Engineer: A loop tryptophan stands out at this site on Sarcocystatin-A. The target sequence is: MKYVLILCVITLATVAYAQPQCVGCPSEVKGDKLKQSEETLNKSLSKLAAGDGPTYKLVKINSATTQVVSGSKDVINADLKDENDKTKTCDITIWSQPWLENGIEVTFNCPGEPKVVKKHSA

The starting nanobody is: EVQLVESGGGLVQPGRSLTLSCAASGFLTSNALMGWYRQAPGKQRELVAAIRYDLTDRADSVKGRFTISRDNAKNSIYLQMNSLRPEDTALYYCAAYDFVYSSEAYWGQGTQVTVSS

Folding the sequences together gives this model.
């Protein structure tokens, strides 16, 4: 009886331990960290708008994941407003290697549009 | 402005362990990406390990031997280096970037790790 309970706890602990073995896997961003995803996206949008474009304003973030893989990779689903005041929902991937020249790569994947890849410096 | 100060380097024998520390002064949020780079003589600087929040990554060459960790109360990161090999000999740099407040990546001055018999 006691040994079976220990086995169940050990089994649950090993399953939970096995889940953290996924080093470098995306993790859902929740709570106060979602505000940080918003700030990360806004910084890249501002840099691109001041440079080669595109020019988007952030309306809201719907969801985000963060991953650490040779830097940081954020995948953000967000509502963006374009120069014509039209809103669309896009998946934006920001892969940040800020120690490299032009080391921040932003990919816009908006439904019905070709994928757009832009780079900027930190 | 952020300043990074590495410590903990030294001369060690193969198979031994070292812990490197990097203390940040100045303003970094929990959003910051921090990490360790190393540069061996005649080689390019390479990423060793990185951390953001509680998420980590490590170079394949150090998996199973090196572990990165963070202490937010001390505004510091650490690199636990176990089973050290001669090829781990390098100048180890701490780096940091805050996605909100940094206009560039910050680097420390480096701490030397030498692994030899």
């Amino acid at each position: 009886m006691k040994y079976v309970l220990i086995l169940c706890v050990i089994t649950l602990a090993t399953v939970a331990y096995a889940q953290p073995q996924c080093v470098g896997c995306p993790s859902e961003v929740k709570g106060d960290k979602l505000k940080q995803s918003e700030e990360t996206l806004n910084k890249s949008l501002s840099k691109l708008a001041a440079g080669d474009g595109p020019t988007y304003k952030l309306v809201k973030i719907n969801s985000a994941t963060t991953q650490v893989v040779s830097g940081s990779k954020d995948v953000i689903n967000a509502d963006l407003k374009d120069e014509n005041d039209k809103t669309k929902t896009c998946d934006i991937t920001i892969w940040s290697q800020p120690w490299l020249e032009n080391g921040i790569e932003v990919t816009f994947n908006c439904p019905g549009e070709p994928k757009v890849v832009k780079k900027h410096s930190a | 402005e952020v300043q990074l100060v590495e410590s903990g380097g030294g001369l060690v024998q193969p198979g031994r362990s070292l812990t490197l520390s990097c203390a940040a002064s100045g303003f970094l949020t929990s959003n910051a990406l921090m990490g360790w780079y190393r540069q061996a003589p005649g080689k390019q600087r390479e990423l060793v390990a990185a951390i953001r929040y509680d998420l980590t990554d490590r170079a394949d060459s150090v998996k199973g031997r090196f572990t990165i960790s963070r202490d937010n109360a001390k505004n510091s990161i650490y690199l636990q280096m176990n089973s050290l090999r001669p090829e781990d000999t390098a100048l180890y740099y701490c780096a940091a970037y805050d996605f909100v407040y940094s206009s560039e990546a910050y680097w420390g001055q480096g701490t030397q790790v030498t692994v030899s018999s």

Analyst: Every complex here is modelled, and every outcome is predicted rather than measured. Numbering is sequential along each chain, not by antibody convention, and all replacements are in the binder.

Engineer: Does binding get worse or better with Y to D at position 53 and F to S at position 99?

Analyst: Far worse, the predictions say. In CDR2, Y53 touches target K33 and T66 and hydrogen-bonds to Q36; in CDR3, F99 meets target T40, S72 and S96. Without both rings, the mutant has no reliable placement.

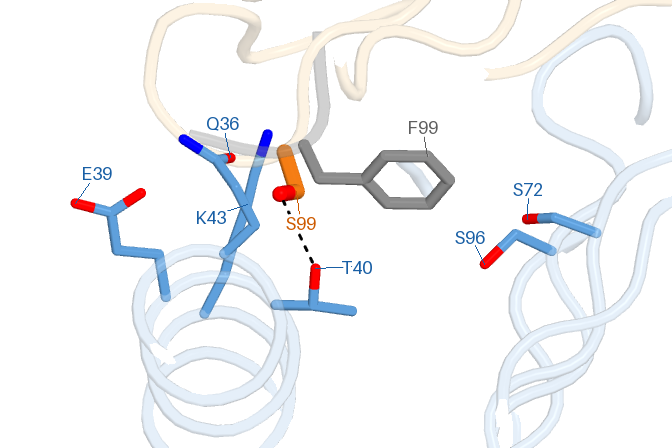
F to S at position 99, old side chain gray and new orange, with target T40, S72 and S96 in blue. Throughout, dashed lines are the polar contacts of just the one model drawn; the text goes by what most predictions agree on, which may be fewer bonds.

Engineer: Does binding rise after R to S at position 52 and Y to H at position 97?

Analyst: No, predicted binding falls sharply, leaving the pose uncertain. Serine cannot reproduce the salt bridge from CDR2's R52 to target D74. CDR3's Y97 hydrogen-bonds to target K43 and rests against P98 and A122, so either replacement could be responsible.

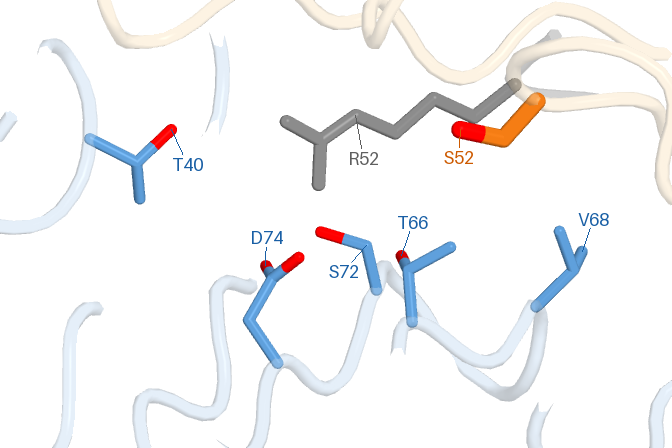
R to S at position 52, with target T66, S72 and D74.

Engineer: Suppose we take L to M at position 33 and Y to V at position 97. An upgrade?

Analyst: No, a large predicted downgrade, with no dependable complex. CDR1's L33 lies against target G71, S72 and W99. Methionine changes that shape, while valine lacks tyrosine's reach and hydroxyl.

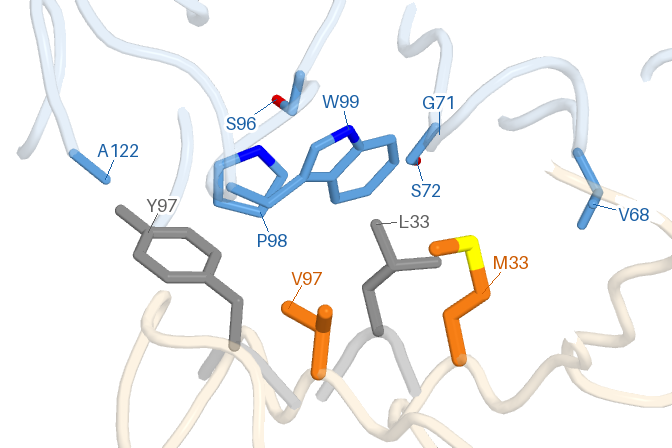
L to M at position 33 and Y to V at position 97, with target G71, P98 and W99.

Engineer: Does F to L at position 99 leave binding unchanged?

Analyst: No, predicted binding goes up greatly, making this mutant the template, our running best. Leucine keeps target T40 and S96, loses S72 and gains a backbone hydrogen bond to K43. Binder V100 also reaches target T40. The smaller hydrophobe may let CDR3 settle better.

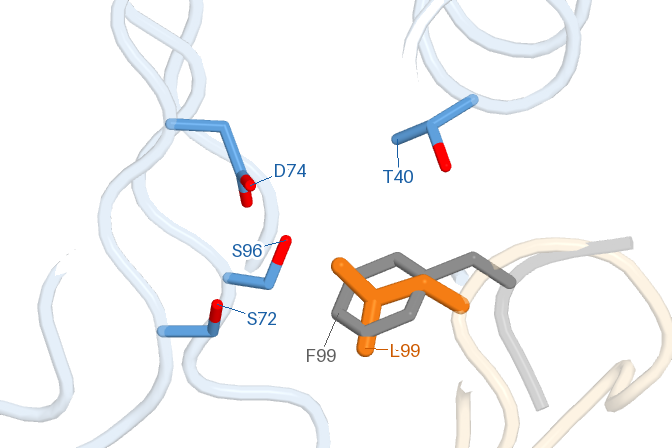
F to L at position 99, with target T40, S72 and S96.

Engineer: Is R to S at position 52 with Y to W at position 97 an upgrade?

Analyst: No, a steep predicted downgrade, without a trustworthy pose. The salt bridge to target D74 is again impossible, and tryptophan may crowd target P98, I104 and A122, where tyrosine fits.

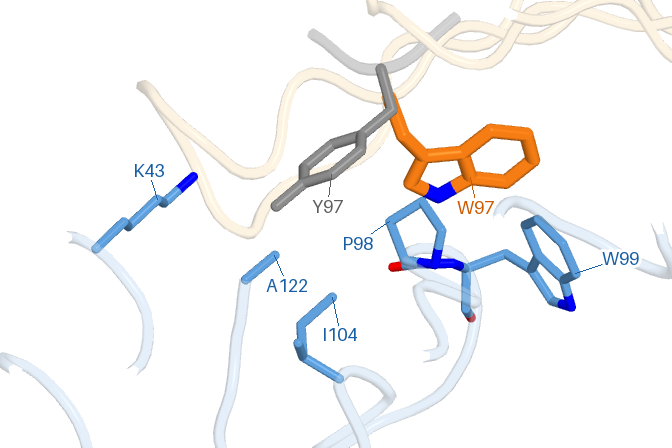
Y to W at position 97, overlaid on the template's pose, with target K43, P98 and I104.

Engineer: Worse or better with L to F at position 99 and S to D at position 103?

Analyst: Far worse, by prediction. Phenylalanine regains target S72 but loses the backbone bond to K43, while CDR3's position 103 only grazes target A122 either way. The earlier, opposite replacement points to the ring.

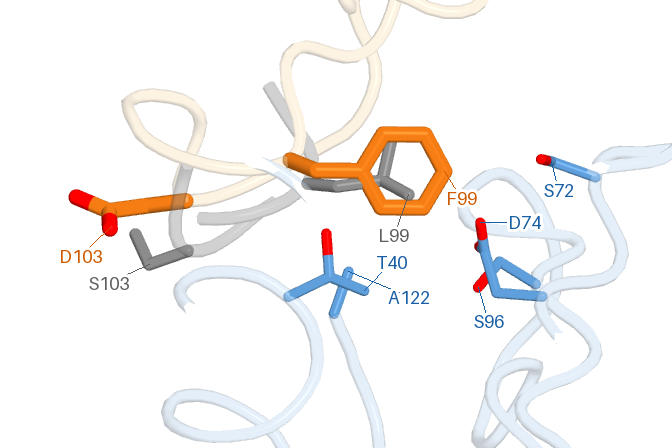
L to F at position 99 and S to D at position 103, with target T40, S72 and A122.

Engineer: Determine whether binding rises after S to T at position 103.

Analyst: No, it is predicted to stay about flat. Both small hydroxyl residues merely brush target A122, and the template stays.

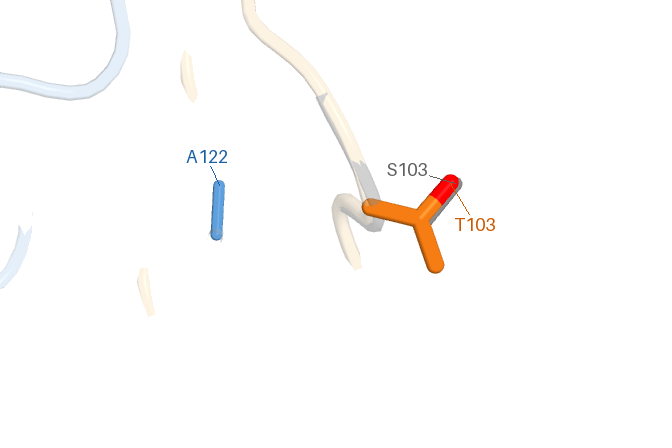
S to T at position 103, with target A122.

Engineer: Suppose we take A to T at position 105. Would that help?

Analyst: No, more of a wash in the predictions, so it is not kept. This CDR3 alanine touches target P98; threonine hydrogen-bonds to the backbone of target P98 and W99. Those bonds may only repay the cost of shedding water.

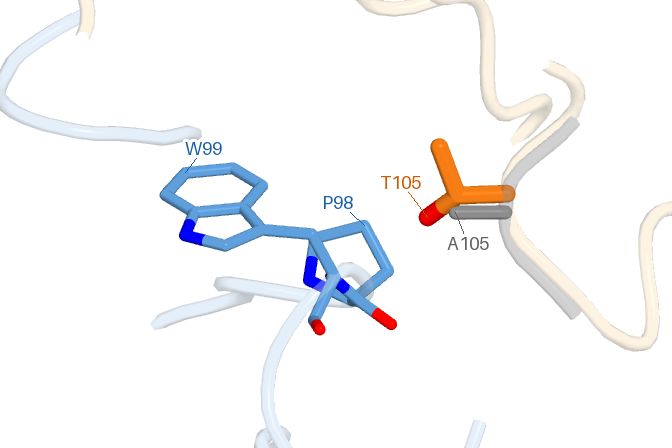
A to T at position 105, with target P98 and W99.

Engineer: Do L to T at position 99 and S to V at position 103 leave binding unchanged?

Analyst: No, expected binding drops steeply, and no clear pose emerges. Shorter, polar threonine may cover target T40 and S96 less well than leucine, though the valine could contribute.

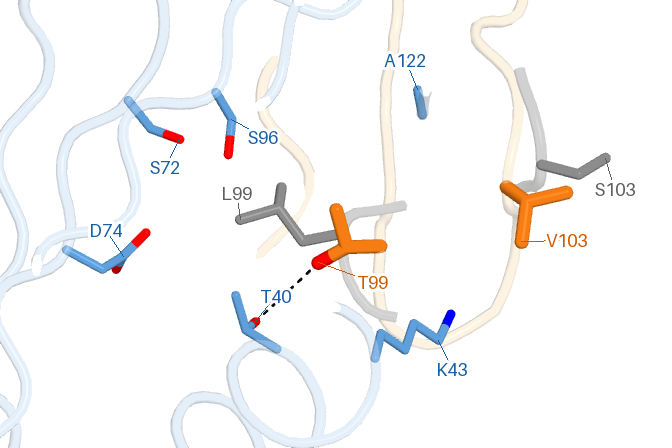
L to T at position 99 and S to V at position 103, with target T40, S96 and A122.

Engineer: Is S to W at position 30 with L to V at position 33 an upgrade?

Analyst: No, a large computed downgrade, with placement unresolved. Tryptophan puts bulk where CDR1's S30 hydrogen-bonds to target Q36, and valine may fall short of target G71 and S72.

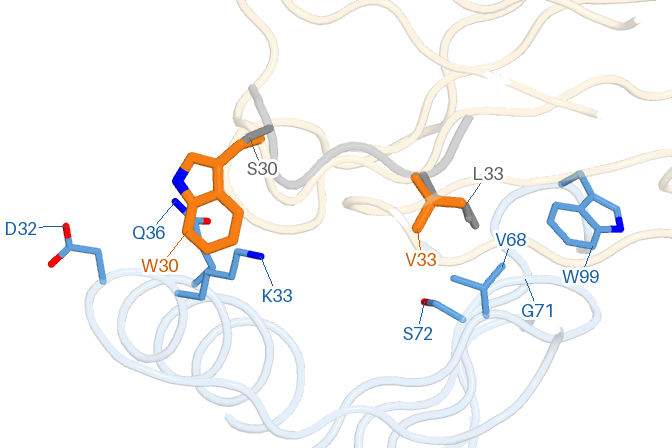
S to W at position 30 and L to V at position 33, with target Q36, G71 and S72.

Engineer: Is binding worse or better with L to V at position 55 and S to A at position 102?

Analyst: Predicted far worse, with no convincing pose. CDR2's L55 spans target S27, T66 and V68, perhaps too far for valine. CDR3's S102 bonds to target K43 through its backbone, which alanine retains, though the loop's shape could change.

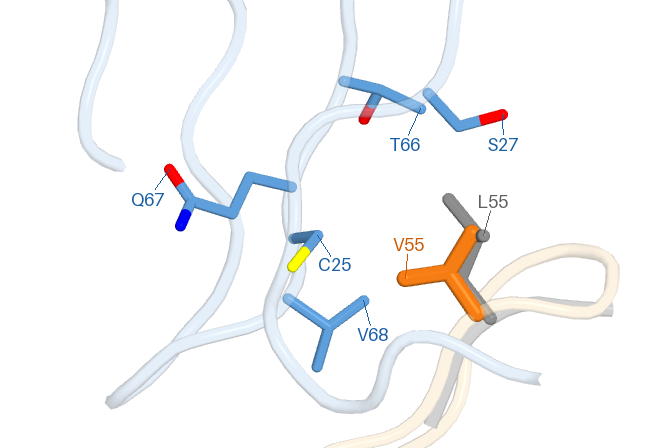
L to V at position 55, with target S27, T66 and V68.

Engineer: Does binding rise after S to T at position 103 and A to M at position 105?

Analyst: Yes, predicted binding rises, and this becomes the template. Methionine extends alanine's contact with target P98 to W99. Since binder T103 alone changes little, the gain probably comes from methionine's flexible hydrophobic chain lying against those rings.

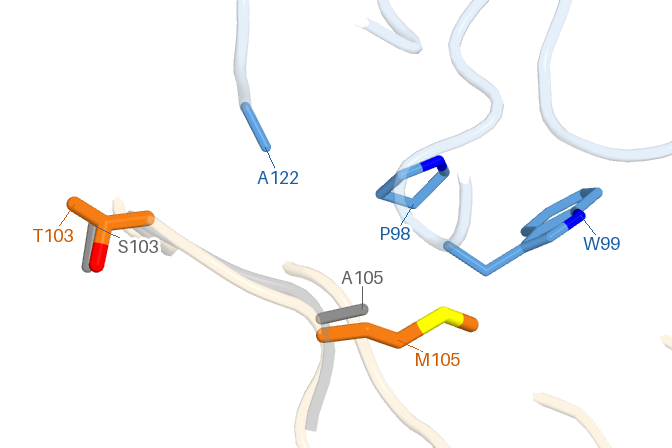
S to T at position 103 and A to M at position 105, with target P98, W99 and A122.

Engineer: Suppose we take R to I at position 58 and L to D at position 99. An upgrade?

Analyst: No, a large predicted downgrade. CDR2's position 58 hardly meets target V23 either way. Aspartate keeps leucine's contacts with target T40 and K43 but sits near target D74, suggesting charge repulsion.

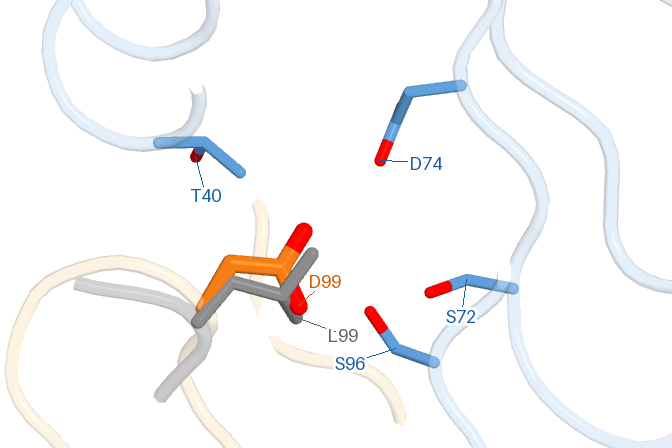
L to D at position 99, with target T40 and D74.

Engineer: Do Y to L at position 97 and Y to G at position 101 leave binding unchanged?

Analyst: No, computed binding goes far down, and the pose is uncertain. Leucine lacks binder Y97's hydroxyl for bonding to target K43. Binder Y101 only skims target E39 and K43, but glycine could loosen CDR3.

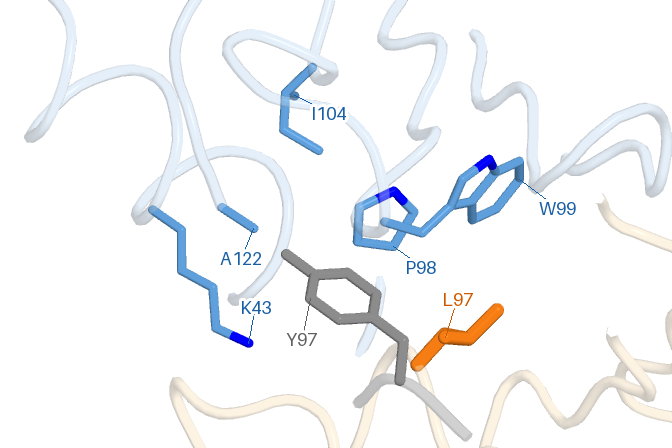
Y to L at position 97, with target K43, P98 and A122.

Engineer: Is S to T at position 30 with L to V at position 55 an upgrade?

Analyst: No, a predicted downgrade. Threonine preserves the hydrogen bond to target Q36. Valine keeps target V68 but trades S27 and T66 for Q67, so its shorter reach is the likelier cause.

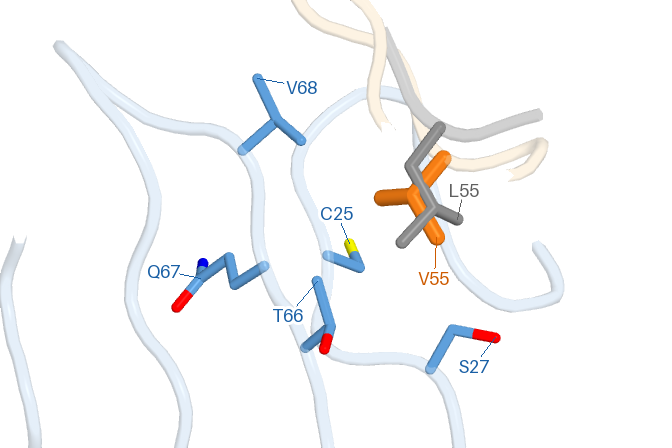
L to V at position 55, with target S27, T66, Q67 and V68.

Engineer: Worse or better with T to I at position 29 and D to T at position 57?

Analyst: Better, by prediction, and both enter the template. CDR1's position 29 gives up its faint touch on target Q36. CDR2's position 57 stays against target V68 and V69 but loses its hydrogen bond to the S70 backbone. An uncharged residue may suit those valines, but the contacts don't explain the gain.

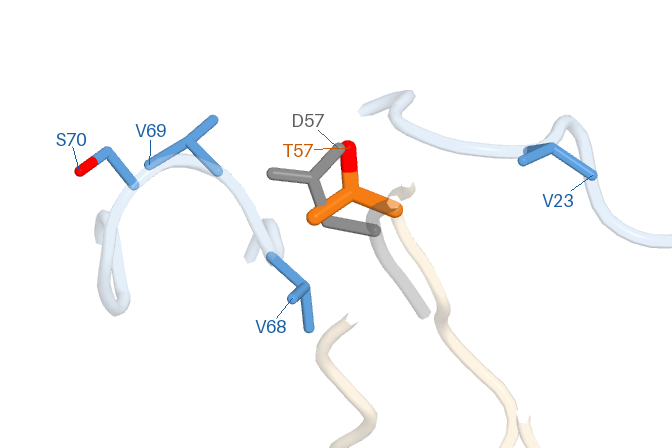
D to T at position 57, with target V68, V69 and S70.

Engineer: Determine whether binding rises after Y to S at position 101.

Analyst: No, modelled binding stays roughly level, and the template is unchanged. Tyrosine scarcely reaches target E39 and K43, and serine makes no lasting contact, so the ring seems dispensable.

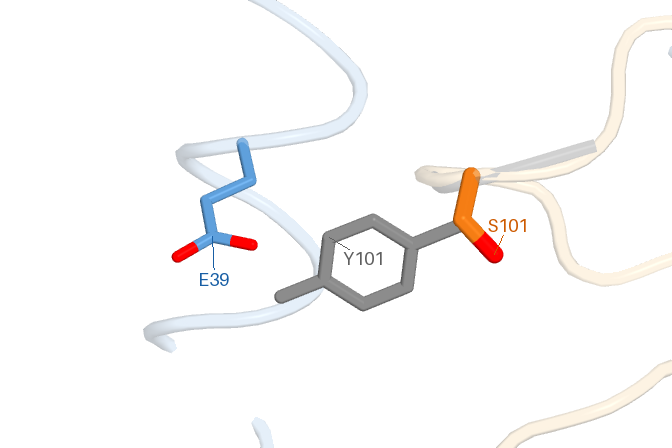
Y to S at position 101, with target E39.

Engineer: Suppose we take L to N at position 99. Would that be an upgrade?

Analyst: No, a large predicted downgrade, with no settled pose. Leucine lies against target T40 and S72. Asparagine is similar in size but polar, suggesting that hydrophobicity matters here.

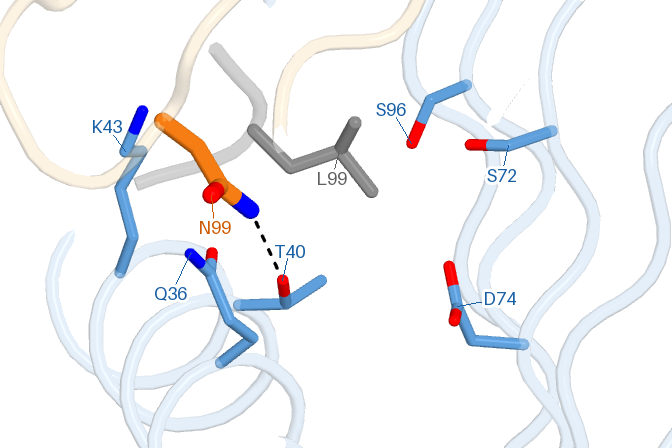
L to N at position 99, with target T40, S72 and D74.

Engineer: Which design ranks highest overall?

Analyst: The one combining T to I at position 29, D to T at position 57, F to L at position 99, S to T at position 103 and A to M at position 105. It has a confidently modelled interface and is predicted to bind far better than the start: EVQLVESGGGLVQPGRSLTLSCAASGFLISNALMGWYRQAPGKQRELVAAIRYDLTTRADSVKGRFTISRDNAKNSIYLQMNSLRPEDTALYYCAAYDLVYSTEMYWGQGTQVTVSS

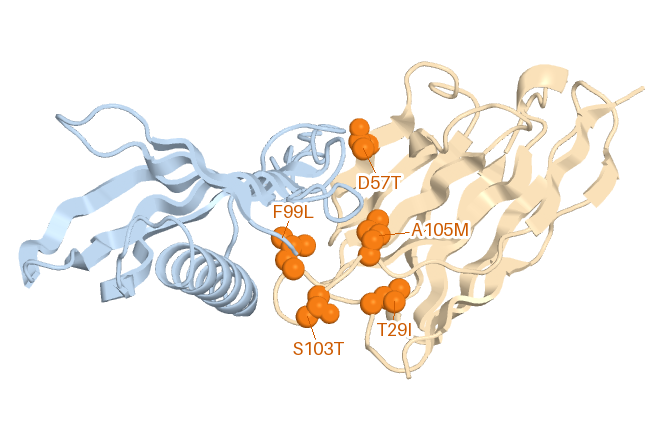
The final complex, target pale blue and binder pale orange, with changed side chains as orange spheres.

Engineer: What does this target want from a binder?

Analyst: The predictions favor leucine at binder position 99, against target T40 with its backbone bonded to K43, and methionine at binder 105, across target P98 and W99. On the less certain evidence of paired replacements, they also favor arginine at binder 52 for target D74, tyrosines at binder 53 and 97, leucines at 33 and 55, and uncharged threonine at 57. Binder positions 101 and 103 tolerate serine and threonine respectively. Avoid shortening the binder's main contact residues, and keep phenylalanine, polar side chains and negative charge away from its position 99.